Side-chain edits in a minibinder against a Roadblock/LAMTOR2 protein

The target is a Roadblock/LAMTOR2 domain-containing protein from Nitrosopumilaceae.

Target sequence: MKDEIKVLSQIDKTSYVNLCKSILDLEQNIFFVGIINNHGRLVDFVKKQNKMTQSLESMDLDMICMQARLYMSMQSDHDENLGRFGHCITEREKTTMLTIPTIYGTVLVISSNEIDSKELIQKIFQVTDNSCFAQILNPC

Starting binder: PTKEEERELLLYLRSGAQDALAEYQKKYSDAVNSANKDERYIRRLKKFIEYLKAYVEYAERKLKALE

In silico complex, binder last:
Amino acid sequence: MKDEIKVLSQIDKTSYVNLCKSILDLEQNIFFVGIINNHGRLVDFVKKQNKMTQSLESMDLDMICMQARLYMSMQSDHDENLGRFGHCITEREKTTMLTIPTIYGTVLVISSNEIDSKELIQKIFQVTDNSCFAQILNPC
Amino acid sequence: PTKEEERELLLYLRSGAQDALAEYQKKYSDAVNSANKDERYIRRLKKFIEYLKAYVEYAERKLKALE
């Protein structure tokens, strides 16, 4: 019900900043949320100002976004045999990265590694009104 | 997805990679012509440019396979 009112107020230009903020607020350990379009470009994002995000330069984000988009394209080659691609969890020494296809584009989440990744993904599905196996979306 | 839908998504993939490649080639040119050369930055630009070239080649190969 609130969604219908918000959609009407945003009819002229699509902005995903509020969606990114809603996702950021799901877990205190998230420090970056962004939306990647079908060109592999970051269209909207929110981030916390902290040591992790200060070290993450714009070229790093461009590389991560382009790599995520390419990875999803390569994975879709196997959809017929293995089922539709769901999401990717990348665990690093200091961080966890989530790559989640949604109807708004690909959601990129970067957090510290002190999270329950599967629980967080379920919360993101609820906020994005998404299923575990979202289809590739229309271009932005 | 149909072949037509797959082709459309690959066109977006290629277009995004081509645009990024042009952008970073310009950044590389500016960086190597700068009076205050940052050698680490230049090396990172070169690596990303090579990645983007391979990215475009992948998209082009996939598109040709759909002809």

All structures and binding effects here are model predictions, and experiments might show otherwise.

The first mutant combines Y12Q and R44V. Binder Y12, in helix 1, rests against target loop residues N38 and H39, while binder R44, in helix 2, touches target M59 and forms salt bridges with target E57 and D60. The predicted effect on binding is highly favorable. Q12 keeps the loop contacts, and V44 meets target M63. The new nonpolar contact may help, but this comparison cannot separate the edits. The mutant becomes the incumbent, the best design so far.

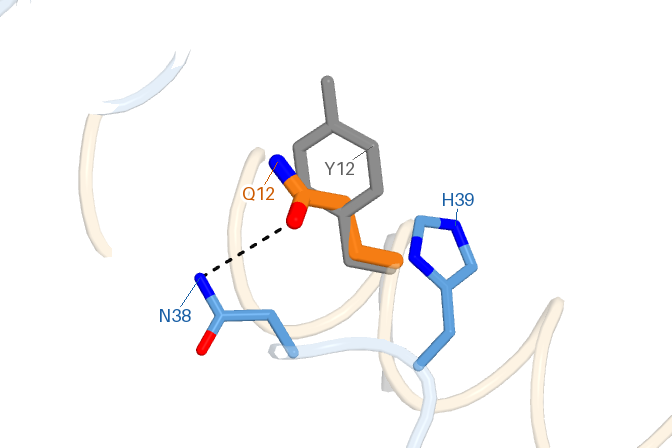
Y12Q beside target N38 and H39 (blue), with the old side chain (gray) overlaid on the pose of the new one (orange). The close-ups each come from a single predicted structure, whose polar contacts are dashed; the discussion ignores those that don't recur across predictions.

Next come F48A and L52F in helix 2. Binder F48 lies against target M63, M66 and Q67, and binder L52 grazes target M66 and L70. For predicted binding, the pair is severely detrimental. No reliable bound arrangement emerges. Losing one ring may leave a cavity, or adding the other may crowd the interface.

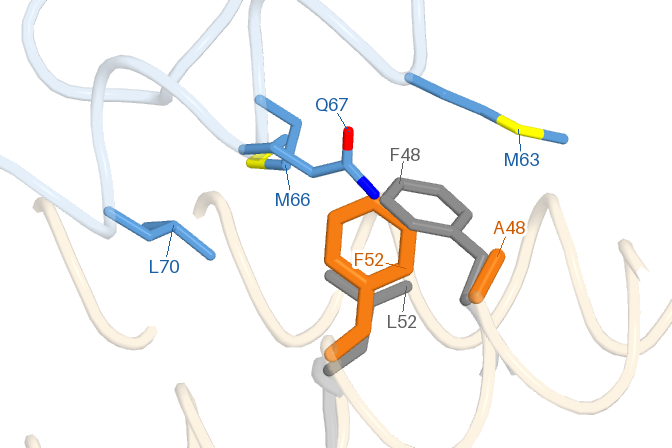
F48A and L52F, superimposed on the earlier pose, with target M63, M66, Q67 and L70.

Consider V44R, which restores arginine where the binder's valine touches target M63. It worsens predicted binding. The salt bridges to target E57 and D60 return, but the side chain leaves target M63 for M59. Compact nonpolar packing apparently suits this position better than charge pairing, so V44 stays.

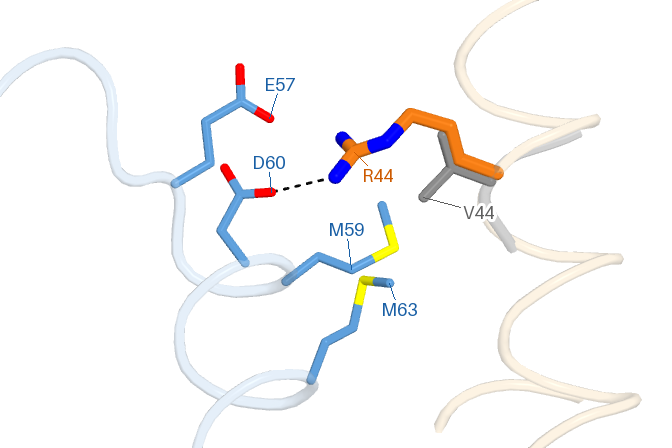
V44R with target E57, M59, D60 and M63, the old binder overlaid on the new pose.

L45A shortens a helix 2 residue that only brushes target M63. With this edit, binding is expected to be better. A45 remains marginal to the interface, but binder R40 gains a salt bridge to target D60, perhaps because the smaller side chain lets the helix settle differently. L45A joins the incumbent.

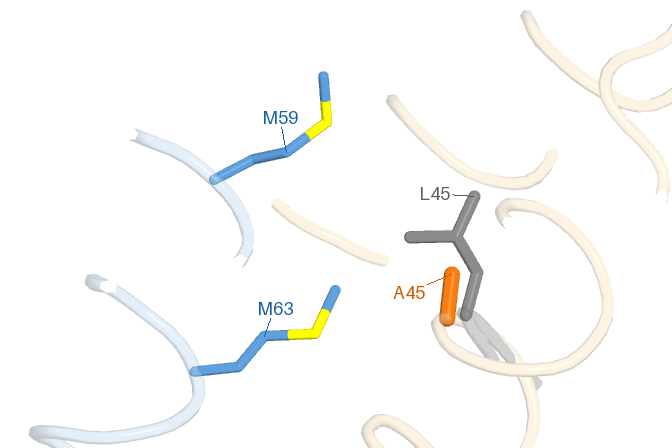
L45A near target M59 and M63.

Y51F removes the hydroxyl from a helix 2 tyrosine that contacts target Q67 and L70 and hydrogen-bonds to the Q67 backbone. In a word, the prediction is worse. F51 touches both residues and target M66, but cannot form the hydrogen bond, which probably helps position the ring.

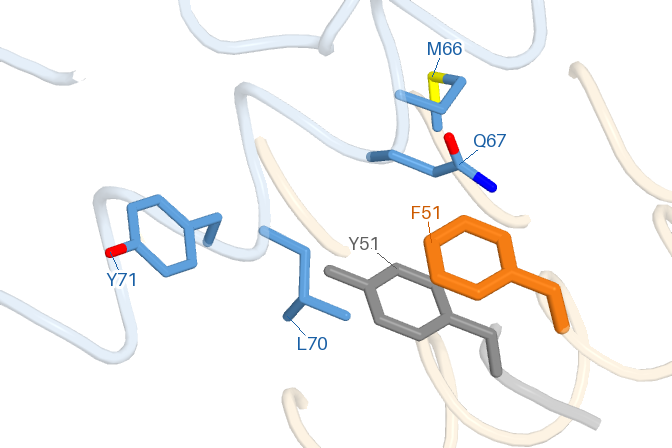
Y51F among target M66, Q67, L70 and Y71.

The next mutant pairs Q12H with L13V in helix 1. Binder Q12 touches target N38 and H39, while binder L13 leans on target R69 and shares a backbone hydrogen bond with target N38. Computed binding is much weaker than the incumbent's. H12 retains only target H39, and V13 only target R69. Loosening the hold on the loop may matter, though neither edit can be singled out.

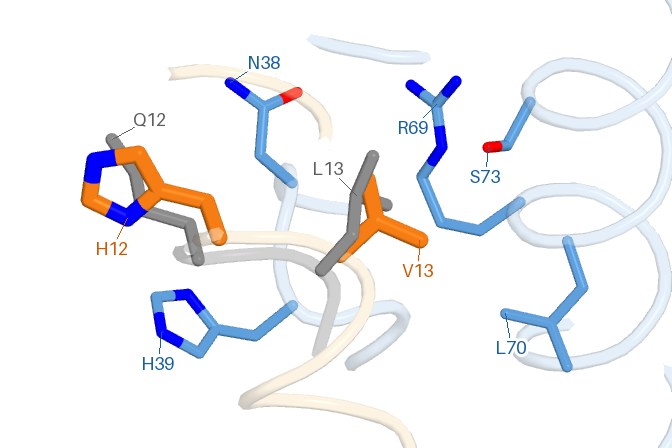
Q12H and L13V with target N38, H39, R69, L70 and S73.

A20W enlarges a helix 1 alanine that scarcely reaches target R41 and M66. The modelled effect on binding is unfavorable. W20 presses against both, and against target D62. The bulky ring may displace neighboring packing, so extra contact need not mean a better fit.

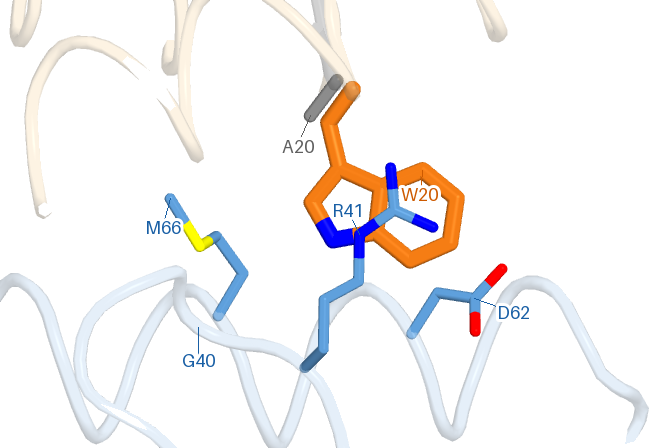
A20W with target G40, R41, D62 and M66.

L9T and L13S replace two helix 1 leucines, which lie against target N38 and R69 respectively. As far as predicted binding goes, the combination is very harmful. T9 hardly reaches either residue, while S13 hydrogen-bonds to target R69 and the backbone of target N38. These polar bonds seem a poor exchange for the leucines' packing, possibly because water already satisfies such groups in the unbound proteins.

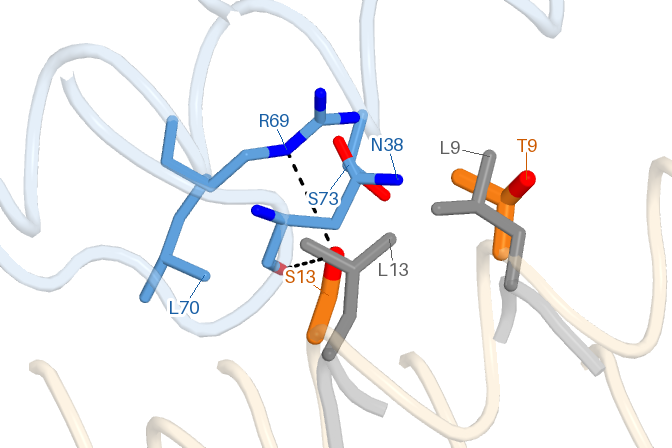
L9T and L13S with target N38, R69, L70 and S73.

Now take L9Q alone, replacing the leucine that rests on target N38. It sharply worsens predicted binding. Q9 loses that contact and only skims target R69. Position 9 appears to need a hydrophobic side chain, which is also consistent with the mutant containing T9.

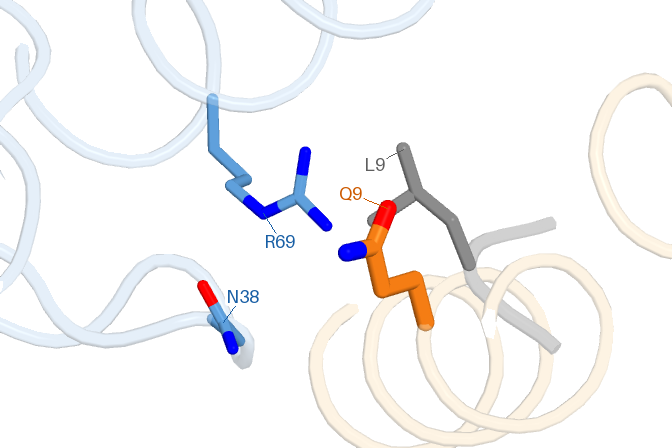
L9Q beside target N38 and R69.

Y55W alters a helix 2 tyrosine that contacts target L70, S73 and M74 and hydrogen-bonds to that serine. If it is made, binding is expected to be poorer. W55 keeps target L70 and M74 and bonds to the L70 backbone, but loses S73. Binder Y51 also loses its bond to target Q67, suggesting that the larger ring disturbs the helix's fit.

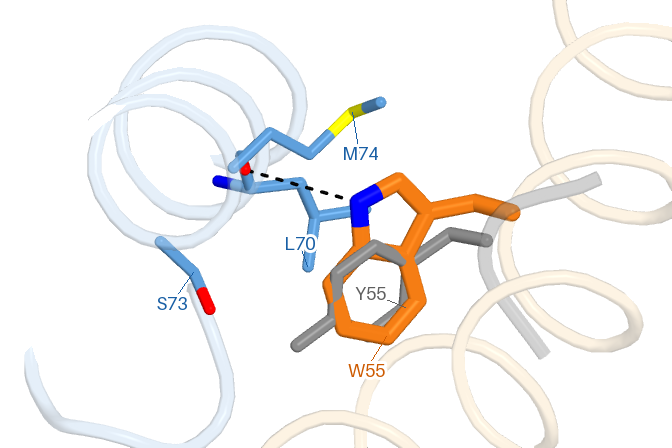
Y55W with target L70, S73 and M74.

L13K puts a positive charge where the binder's leucine meets target R69 and the backbone of target N38. The predicted verdict is far worse. The mutant cannot be placed on the target with confidence, so its contacts are unknown. Repulsion from the arginine and loss of nonpolar packing are plausible causes.

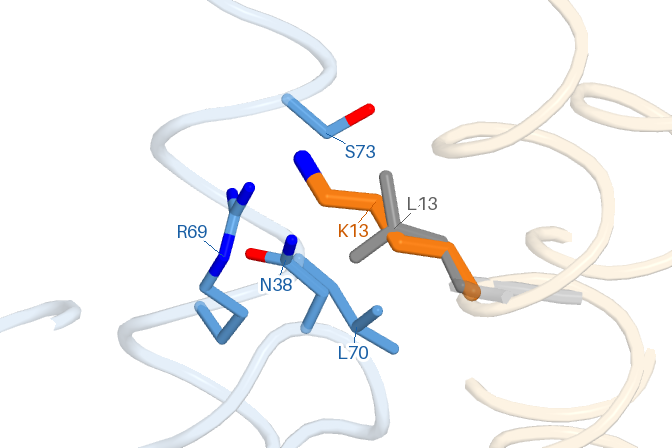
L13K, superimposed on the earlier pose, with target N38, R69, L70 and S73.

Another mutant joins L13I, at the position touching target R69, with K62E, at a helix 2 lysine that forms a salt bridge with target D77. Its modelled binding falls far below the incumbent's. I13 still touches target R69 but loses the backbone bond to target N38, and E62 sets a negative charge beside the aspartate. Repulsion, isoleucine's branching near the backbone, or both could be responsible.

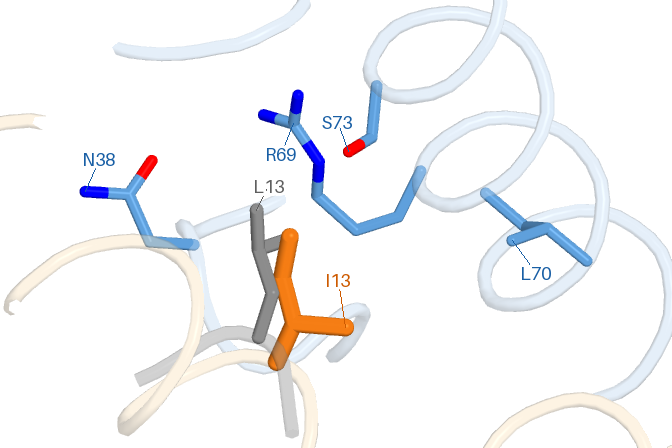
L13I with target N38, R69, L70 and S73.

Y55V places a small nonpolar residue where the binder's tyrosine contacts target L70, S73 and M74. The computed effect on binding is strongly favorable. V55 exchanges those partners for target M66, which binder A17 now also reaches, and binder L9 gains a backbone hydrogen bond to target R69. Given the tryptophan result, less bulk probably lets both helices close around the methionine. Y55V is carried into the incumbent.

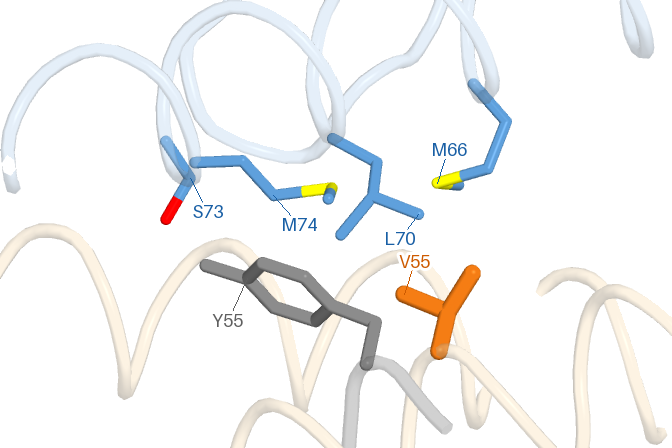
Y55V with target M66, L70, S73 and M74.

L13K now appears together with F48Y. In the incumbent, L13 touches target R69, and F48 sits against target D62, M63 and M66. For binding, the pair is predicted to be highly detrimental. There is no dependable pose to inspect. L13K was damaging alone in the previous incumbent and may suffice here, leaving the effect of the added hydroxyl unresolved.

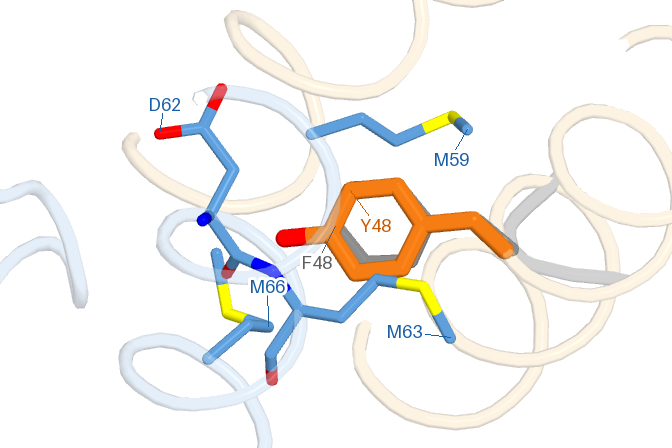
F48Y, superimposed on the earlier pose, with target M59, D62, M63 and M66.

Consider E23Q with R40K. Binder E23, in helix 1, pairs with target R41 but lies near the like-charged target D62, and binder R40, in helix 2, bridges to target E57 and D60. The edits worsen predicted binding. Q23 makes a hydrogen bond to target R41, and K40 finds no lasting partner. The lost salt bridges likely outweigh any relief of repulsion, though each edit's share is unknown.

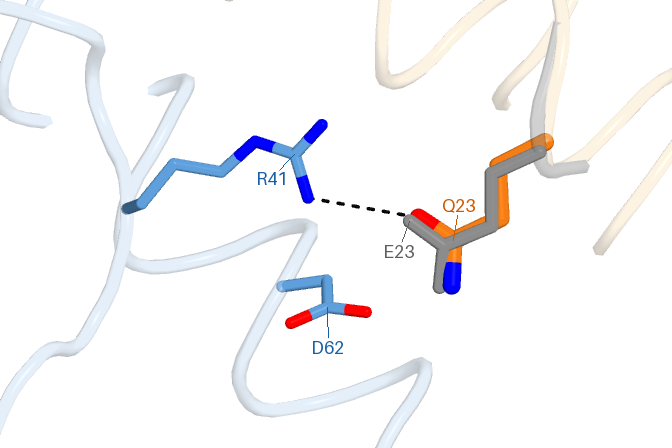
E23Q beside target R41 and D62.

S15D changes a helix 1 serine at the fringe of target H39. With this edit, binding is expected to be comparable. D15 stays equally peripheral, which probably explains the indifference, and the incumbent is retained.

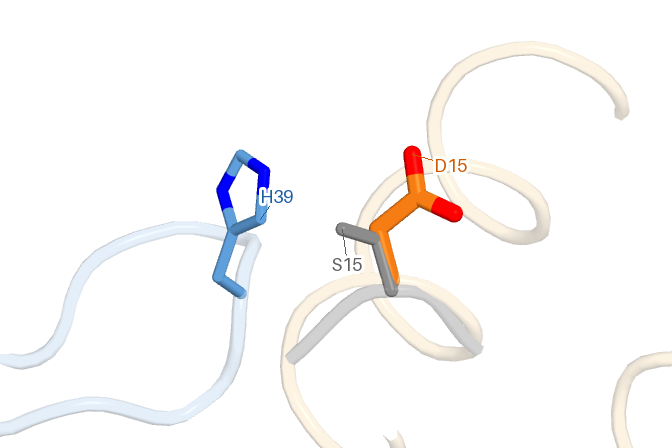
S15D near target H39.

The best design of the series carries Y12Q, R44V, L45A and Y55V. It has a confidently modelled interface and is predicted to bind far better than the starting binder.

Final binder: PTKEEERELLLQLRSGAQDALAEYQKKYSDAVNSANKDERYIRVAKKFIEYLKAVVEYAERKLKALE

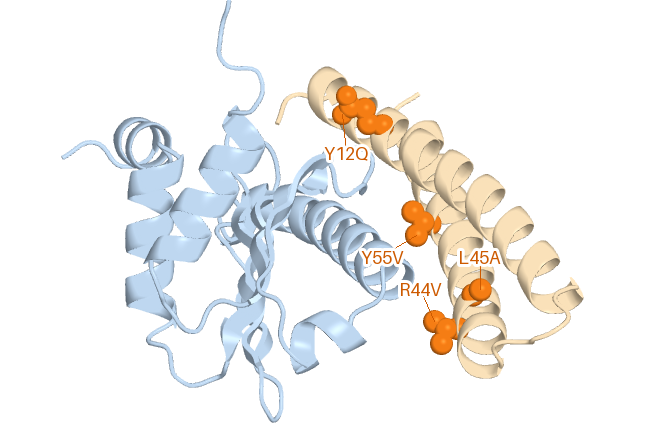
The final complex, with the target pale blue, the binder pale orange and side chains that differ from the start as orange spheres.

The predictions favor a binder that fits closely over target M59, M63, M66 and L70. On helix 2, that means compact valines at 44 and 55, alanine at 45 and tyrosine over phenylalanine at 51, with F48 and L52 retained, although those two were never edited singly. Binder Y24, Y41 and Y58 also line this surface but were not varied. On helix 1, leucines at 9 and 13 are preferred against target N38 and R69, accompanied by Q12 at the target loop.

Around this core, the predictions favor keeping binder E23, R40 and K62 opposite target R41, E57/D60 and D77 respectively, on the evidence of paired edits only. They disfavor polar replacements for the two helix 1 leucines, tryptophan at binder position 20 or 55, and arginine at binder position 44, even though it forms salt bridges.